User: The target is a HicA family toxin from a type II toxin-antitoxin system of Methanococcus maripaludis. Its sequence is: MGNSYKIRKVKSSMKKKGFEEENGGNHLKYYFQDENGNRTSVFTVMSHSWLELKDPYISKISKELNFDDKNQFEKYIECTFSKIDYINVLKKKGILTKE

My starting antibody Fv has a heavy chain (HC) and a light chain (LC): VH: EVQLQQSGAELVKPGASVKLSCTASGFTITDYDMHWVKQRPEQGLEWIGRIYPKRGSIKYDPKFQGKATITADTSSNTAYLQLSSLTSEDTAVYYCARQFTLEYWGQGTTLTVSS VL: DIVLTQSQKFMSTSVGDRVSVTCKASQNIILKLAWYQQKPGQSPKALIYSADDRESGVPDRFTGSGSGTDFTLTISNVQSEDLAEYFCQQHYSLPLTFGGGTKLEIK

A model of the two together, with the target as the first chain:
Amino acid sequence: MGNSYKIRKVKSSMKKKGFEEENGGNHLKYYFQDENGNRTSVFTVMSHSWLELKDPYISKISKELNFDDKNQFEKYIECTFSKIDYINVLKKKGILTKE
Amino acid sequence: EVQLQQSGAELVKPGASVKLSCTASGFTITDYDMHWVKQRPEQGLEWIGRIYPKRGSIKYDPKFQGKATITADTSSNTAYLQLSSLTSEDTAVYYCARQFTLEYWGQGTTLTVSS
Amino acid sequence: DIVLTQSQKFMSTSVGDRVSVTCKASQNIILKLAWYQQKPGQSPKALIYSADDRESGVPDRFTGSGSGTDFTLTISNVQSEDLAEYFCQQHYSLPLTFGGGTKLEIK
């Protein structure tokens, strides 16, 4: 049995955690902004028409956002994993520079 | 319709400088990364750098540090690439493109550096 | 820098065939790979991003697949207008880097 999340909550959590939404056609792009407000190459895509987020898209989005597994991404949605925690993960993985 | 219109071909002498332009329509460059890419027939595609105009942040490939200067003018919706101290190695087609996925490309500007 | 290798420089095929263009990354880039089509005398056109996400307006006969280090662009039901060079590009980290390209010829 896979988890399902209301898309409104997912979008809200991502915006609070440093993602900027970009509208485009049939889908939305979410780009992570670093601690200086600069857009990074970390992004994911969601459908305009989704009401809920389910697998396999949870797994794909989790990978695109560089989480170790779905559980870490789910903690991010539930706000038990902070923006600062996320920035540190990206720096540890070499995706963001410490500079 | 998203379009990137680049300035016309340039024929310049070694040692000169040139400023290439890329004017966007269908979106406001303020909110997007704007990239510059060099293409030579036998050397392929090389990323020069990018600007994120909203924050004024700029990044260059180290190979182009000191050679290339990327700027943007949000009031004219135009990104610029200036190349200095031109040599024959700068003869290429130069493209602008939008975002890290280079989702839209300009038509290219041919630069020829010849004595 | 992340090196992208397209091992086939040239490929020849016929209208109606299926062809696959490969790209290998020098390190794990997860899904952060894009594909471009460049027809003779034209600028590159984006086809695929994030390994398998098709750009708007791209025919569904163009399919991306792969993850990690090994990526494939598959063109099914090849058409005469698919005569082009195909490049991969990683968008995992800066500097952005490109594959050397694969020229597809249509008989």
């Amino acid at each position: 049995m896979g988890n399902s999340y209301k898309i409104r909550k997912v979008k809200s959590s991502m915006k609070k955690k440093g993602f900027e939404e970009e509208n485009g056609g049939n889908h939305l792009k979410y780009y992570f902004q670093d601690e200086n407000g600069n857009r990074t190459s970390v992004f994911t895509v969601m459908s305009h028409s989704w009401l809920e987020l389910k697998d396999p898209y949870i797994s794909k989005i989790s990978k695109e956002l560089n989480f170790d597994d779905k559980n870490q991404f789910e903690k991010y949605i539930e706000c038990t994993f902070s923006k600062i925690d996320y920035i540190n993960v990206l720096k540890k993985k070499g995706i963001l520079t410490k500079e | 319709e998203v379009q990137l219109q680049q300035s016309g071909a340039e024929l310049v002498k070694p040692g000169a400088s040139v400023k290439l332009s890329c004017t966007a329509s269908g979106f406001t460059i303020t909110d997007y990364d704007m990239h510059w890419v060099k293409q030579r027939p036998e050397q392929g595609l090389e990323w020069i750098g990018r600007i994120y105009p909203k924050r004024g942040s700029i990044k260059y490939d180290p190979k182009f540090q000191g050679k290339a200067t990327i700027t943007a003018d949000t009031s004219s919706n135009t990104a610029y690439l200036q190349l200095s101290s031109l040599t024959s190695e700068d003869t290429a087609v130069y493209y602008c493109a939008r975002q890290f996925t280079l989702e839209y490309w300009g038509q290219g500007t041919t630069l020829t550096v010849s004595s | 820098d992340i090196v992208l290798t397209q091992s086939q420089k040239f490929m020849s095929t016929s209208v109606g065939d299926r062809v696959s263009v490969t790209c290998k990354a020098s390190q794990n880039i997860i899904l952060k790979l894009a594909w471009y089509q460049q027809k003779p005398g034209q600028s590159p056109k984006a086809l695929i991003y994030s390994a398998d996400d098709r750009e708007s307006g791209v025919p569904d006969r163009f399919t991306g697949s792969g993850s990690g280090t090994d990526f494939t662009l598959t063109i099914s039901n090849v058409q005469s207008e698919d005569l082009a060079e195909y490049f991969c590009q990683q968008h995992y980290s800066l500097p952005l880097t490109f594959g050397g390209g694969t020229k597809l010829e249509i008989k």

What is the site like?

Advisor: It spans strands carrying E20, E22, K29, Y31 and F43, loops carrying H27 and R39, and a helical stretch with Y57, K60 and E64. Numbering is sequential along each chain, and residues without HC or LC belong to the target. All structures and shifts in binding are computed, with no measurement to confirm them.

User: How does a mutant with HC Y32F, K54M and R55K plus LC S50T fare?

Advisor: It is inferior by the score, so the parent sequence, meaning the best so far, stays. In the parent, HC Y32 hydrogen-bonds to E22, HC K54 pairs with E20, and HC R55 bonds to the G37 backbone. Methionine cannot keep that salt bridge, but the mutant has no reliable pose to show what matters.

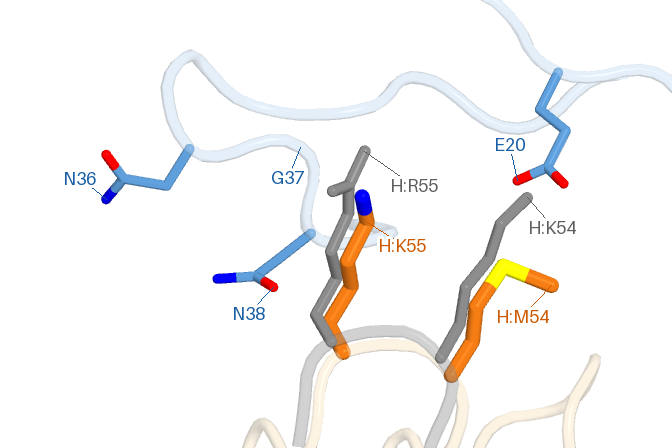
HC R55K and K54M near E20, G37 and N38, with old side chains gray, new ones orange and target residues blue. These views use one predicted model apiece and draw its polar contacts as dashes; only those that persist from model to model count as bonds in the text.

User: What about HC Y32F, R55Q and Q99D?

Advisor: Predicted affinity rises, and this becomes the parent sequence. HC F32 gives up the hydrogen bond to E22 but lies against E22 and G24. HC Q55 keeps the G37 bond and adds Q33 and the R39 backbone, as suits an amide that both donates and accepts. In CDR-H3, HC D99 trades bonds to E22 and R39 for a salt bridge with K29, though near the like-charged E22. The credit cannot be divided.

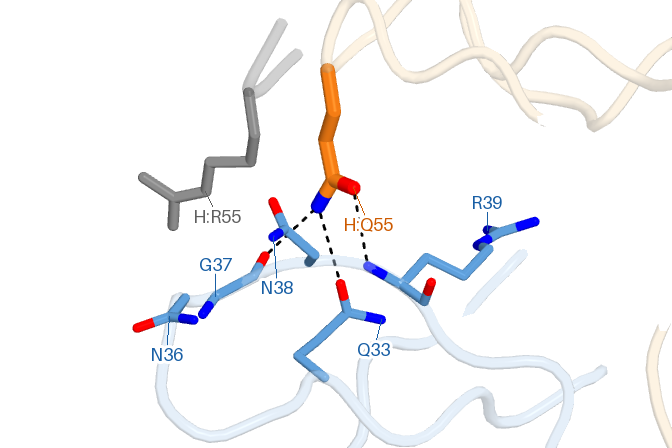
HC R55Q with Q33, G37, N38 and R39.

User: And LC L31D alone?

Advisor: The change is predicted to be deleterious and is dropped. The CDR-L1 leucine rests against K60 and K63, whereas aspartate only grazes E64, and LC S50 loses its bonds to K60 and E64. Here the acid gives up packing without finding a partner.

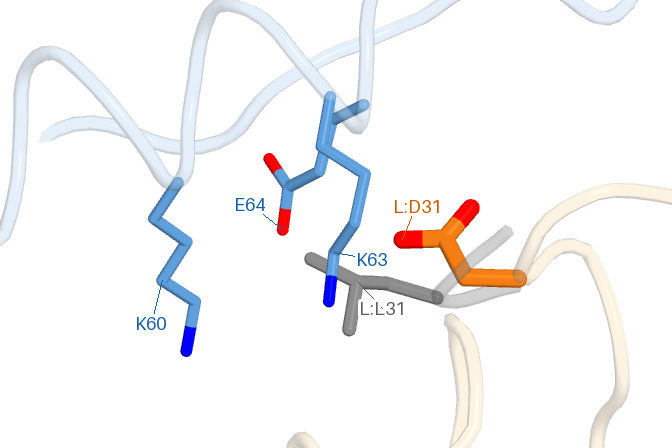
LC L31D with K60, K63 and E64.

User: Suppose I combine HC F32I, T101Y and Y104W with LC I30V.

Advisor: Expect a weaker binder, so the parent stands. HC I32 loses the ring's packing on E22 and G24, and HC Y101 contacts K29 without threonine's hydrogen bond. Either loss may outweigh the packing LC V30 gains on K63. HC 104 remains peripheral.

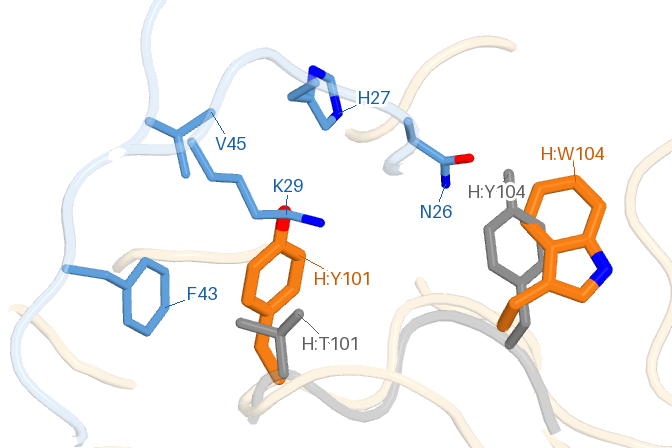
HC T101Y and Y104W near N26, K29 and F43.

User: What does LC Y49E do?

Advisor: Predicted affinity falls, and tyrosine stays. This framework residue covers V45, while glutamate instead forms a salt bridge with K29, and LC S50 loses its backbone bond to K60. An exposed ion pair apparently cannot repay those losses.

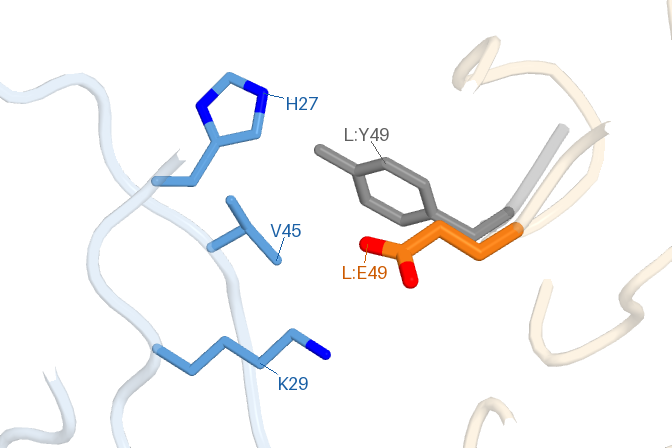
LC Y49E with H27, K29 and V45.

User: How about HC F100T and Y104F with LC I30P and K32I?

Advisor: This mutant is far inferior by the score and is discarded. Its pose is uncertain, but threonine offers less surface than HC F100 for Y31 and S41, and isoleucine lacks the amine with which LC K32 bonds to the E64 backbone.

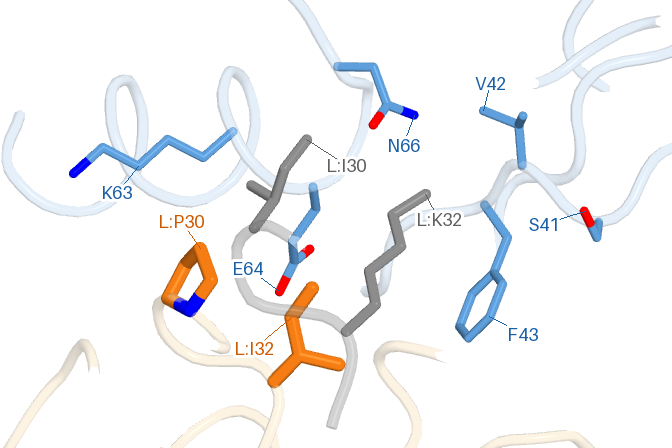
LC K32I and I30P near F43, K63 and E64.

User: And HC F32H with LC D53S and S56P?

Advisor: Together they are predicted to be deleterious, and none is kept. HC H32 bonds to E22 but leaves G24, and LC P56 settles against N26. LC S53 reduces a salt bridge with K60 to a hydrogen bond, which may be part of the cost.

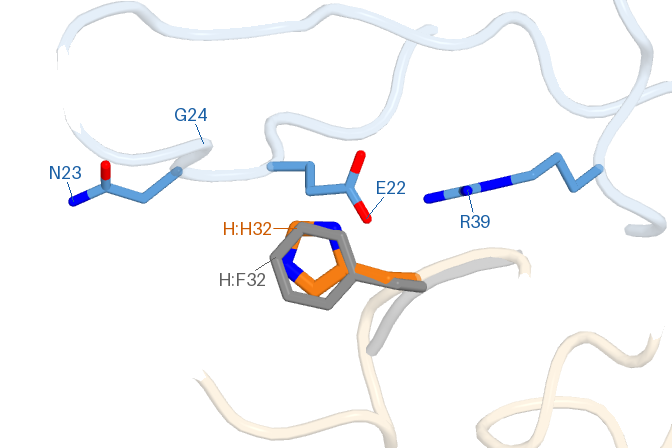
HC F32H with E22, N23 and G24.

User: What happens with HC F100M?

Advisor: It is expected to be a stronger binder and becomes the parent sequence. Phenylalanine contacts Y31 and S41, while methionine lies against Y31 and F43, and neighboring HC D99 gains a hydrogen bond to Y31. A flexible nonpolar chain probably fits these aromatic rings better.

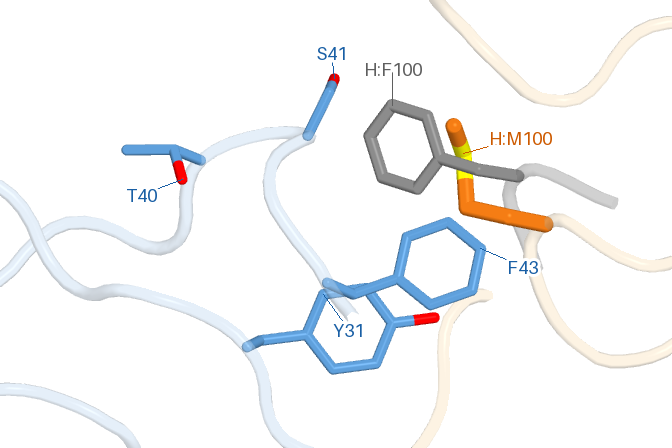
HC F100M with Y31, S41 and F43.

User: Now HC F32Y, D99S and M100P?

Advisor: Predicted affinity falls sharply, leaving the parent in place. HC Y32 bonds to the N23 backbone but leaves G24, as does HC R98. HC S99 exchanges the K29 salt bridge and Y31 bond for a bond to E22. HC P100 still touches Y31 and F43, though proline may constrain the loop unfavorably.

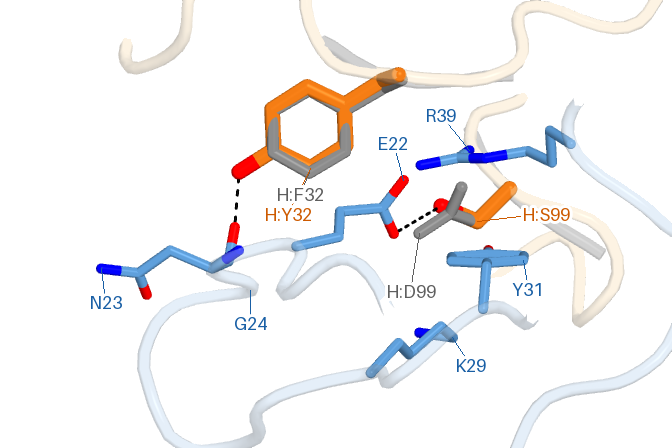
HC D99S and F32Y near E22, N23, G24 and K29.

User: What about LC D53E?

Advisor: It is predicted to be neutral and is not adopted. Both acids pair with K60 from CDR-L2. Glutamate adds packing there, but LC Y49 loses its bond to H27.

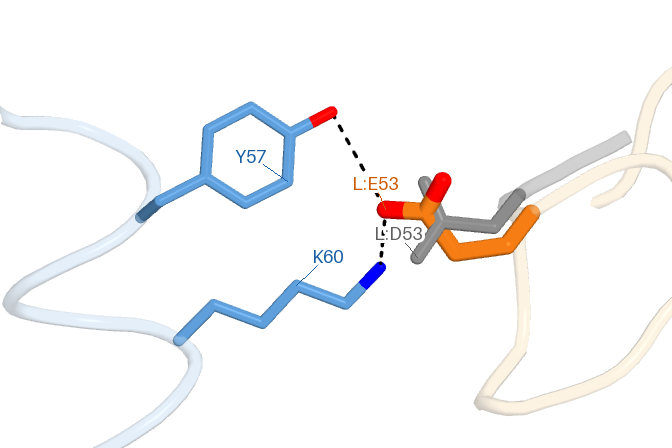
LC D53E with Y57 and K60.

User: And HC D99S with LC L31D, D53E and Y92N?

Advisor: This mutant is superior by the score and becomes the parent sequence. HC S99 gives up the K29 salt bridge but replaces a like-charge encounter with E22 by a hydrogen bond. LC D31 now pairs with K60, despite lying near E64, while LC E53 trades its K60 salt bridge for a bond to Y57 and packing on both. LC N92, like the tyrosine, makes little contact. Neither LC L31D nor D53E helps alone in earlier parents, so context seems to matter.

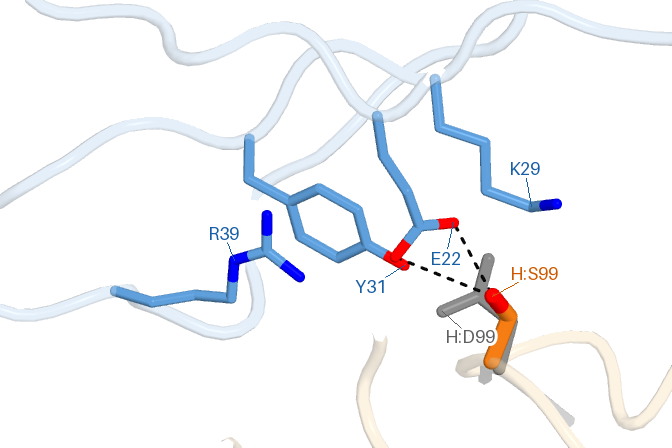
HC D99S with E22, K29, Y31 and R39.

User: How do HC F32Y and Q55Y with LC E53D compare?

Advisor: The mutant is expected to be a much weaker binder and is set aside. HC Y55 loses glutamine's hydrogen bonds to Q33 and the loop backbone, and HC Y32 again leaves G24. LC D53 abandons Y57 for K60, while LC D31 loses its salt bridge there, suggesting the acids compete.

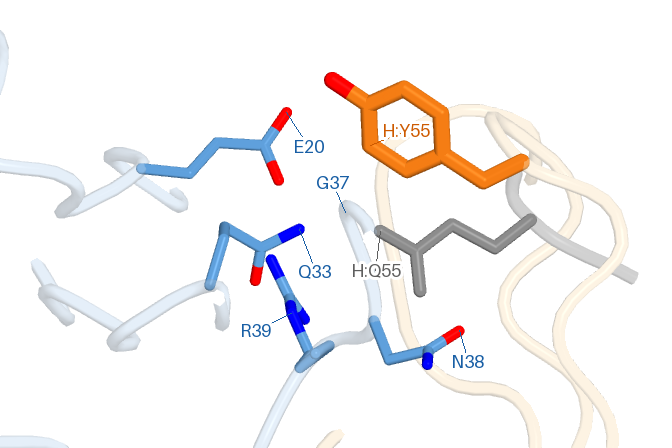
HC Q55Y with Q33, G37, N38 and R39.

User: Take HC I29L, D33G and M100P with LC E53D.

Advisor: They are predicted to be strongly deleterious, so the parent stays. No dependable pose emerges. Glycine removes the salt bridge from HC D33 to R39, and the parent's packing by HC M100 and LC E53 may suffer too.

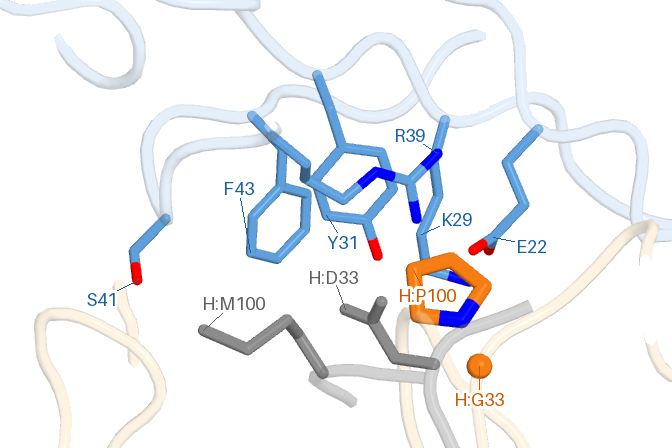
HC M100P and D33G, laid onto the parent's pose, near Y31, R39 and F43.

User: What of HC Y52E, Q55Y and R98N?

Advisor: Predicted affinity drops steeply, and they are rejected. Without a trustworthy pose, the clues come from the parent: HC Y52 bonds to E20 and R39, HC Q55 holds the loop, and HC R98 reaches the G24 backbone. Glutamate at HC 52 could also repel E20.

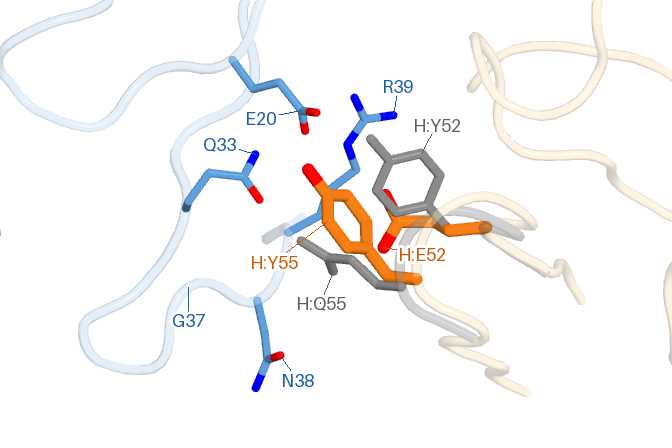
HC Y52E and Q55Y, laid onto the parent's pose, near E20, Q33 and R39.

User: And HC D33Y and E103T with LC S56T and L94N?

Advisor: By the score this is far inferior, so the parent remains. The pose is unresolved, but the HC changes remove the acids paired with R39 and K29. They are likelier causes than the LC changes, at positions that only brush the target.

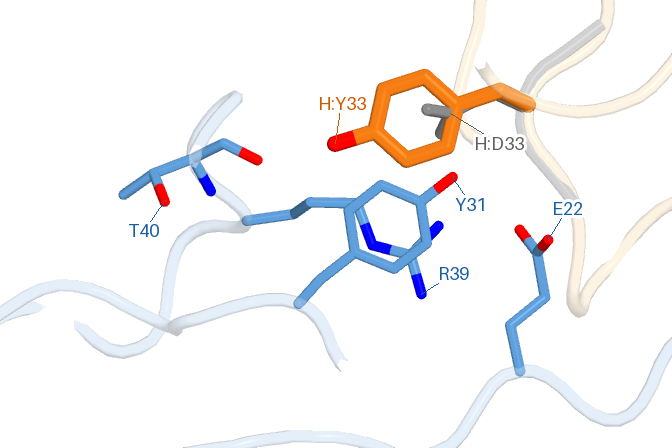
HC D33Y, laid onto the parent's pose, near E22, Y31 and R39.

User: Consider HC Q55Y and S99Y with LC D31K and H91W.

Advisor: A much weaker binder is expected, and nothing carries forward. The complex cannot be placed confidently. LC K31 would put a positive charge by K60, and larger rings might disrupt the bonds of HC Q55 and S99 or the fit of LC H91 against F43.

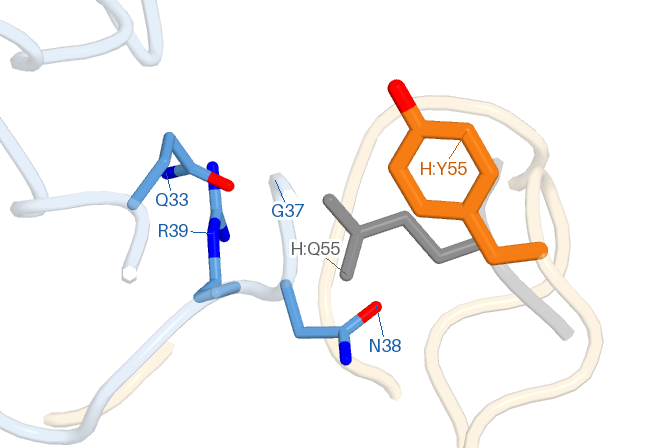
HC Q55Y, laid onto the parent's pose, near Q33, G37 and R39.

User: How about HC Y52D, S99Y and T101K?

Advisor: The combination is predicted to be highly deleterious and is not kept. Its pose is unreliable, though like charges may contribute: HC D52 replaces a partner of E20, and HC K101 a partner of K29. HC Y99 may also crowd E22.

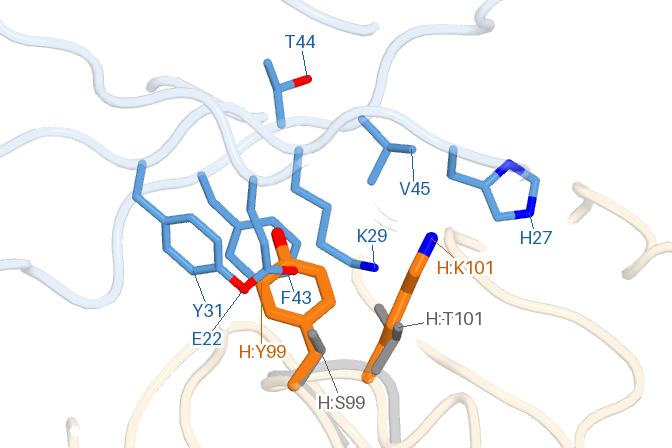
HC S99Y and T101K, laid onto the parent's pose, near E22, K29 and F43.

User: And HC F32L with LC K32R and Y49F?

Advisor: Predicted affinity falls a long way, and the parent holds. HC L32 keeps E22 but loses N23 and G24. LC R32 retains the E64 backbone bond without the packing, and LC F49 lacks the hydroxyl that bonds to H27. LC E53 also leaves Y57. These conservative changes may add up.

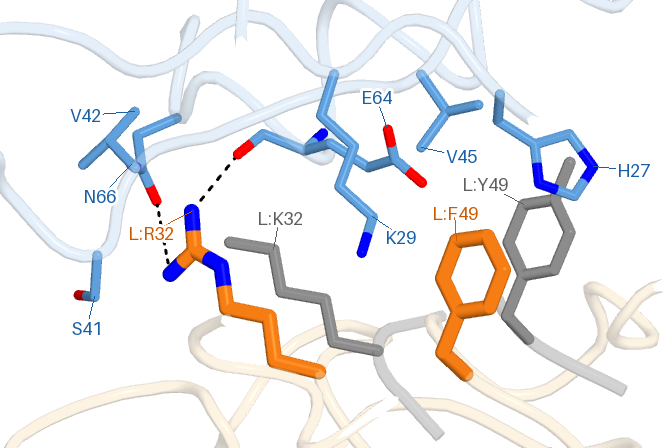
LC K32R and Y49F near H27, V45 and E64.

User: Which design is best overall, and what does this target want?

Advisor: The best carries HC Y32F, R55Q, Q99S and F100M with LC L31D, D53E and Y92N. It is far superior to the start by the score, with a confidently modelled interface: VH: EVQLQQSGAELVKPGASVKLSCTASGFTITDFDMHWVKQRPEQGLEWIGRIYPKQGSIKYDPKFQGKATITADTSSNTAYLQLSSLTSEDTAVYYCARSMTLEYWGQGTTLTVSS VL: DIVLTQSQKFMSTSVGDRVSVTCKASQNIIDKLAWYQQKPGQSPKALIYSADERESGVPDRFTGSGSGTDFTLTISNVQSEDLAEYFCQQHNSLPLTFGGGTKLEIK

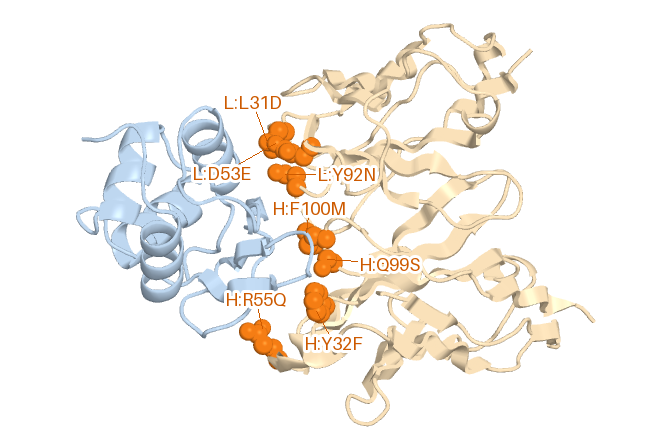
The final complex, with the target pale blue, the binder pale orange and side chains that differ from the start as orange spheres.

At the strands, the predictions favor flexible, nonpolar HC M100 against Y31 and F43, with HC F32 over E22 to G24. Small polar HC S99 and T101 bond to E22 and K29. Around the R39 loop, they favor the amide of HC Q55 and the ring and hydroxyl of HC Y52. Charges pair HC D33 with R39, HC K54 with E20 and HC E103 with K29.

On the helical side, they favor acidic LC D31 and D52 at K60, with the longer LC E53 reaching Y57 and LC K32 holding E64. Nearby, LC Y49 covers H27 and V45.

They disfavor giving up that tyrosine's packing for a salt bridge and, on evidence from combined changes only, proline at HC 100, tyrosine at HC 55 or 99, and removing paired charges.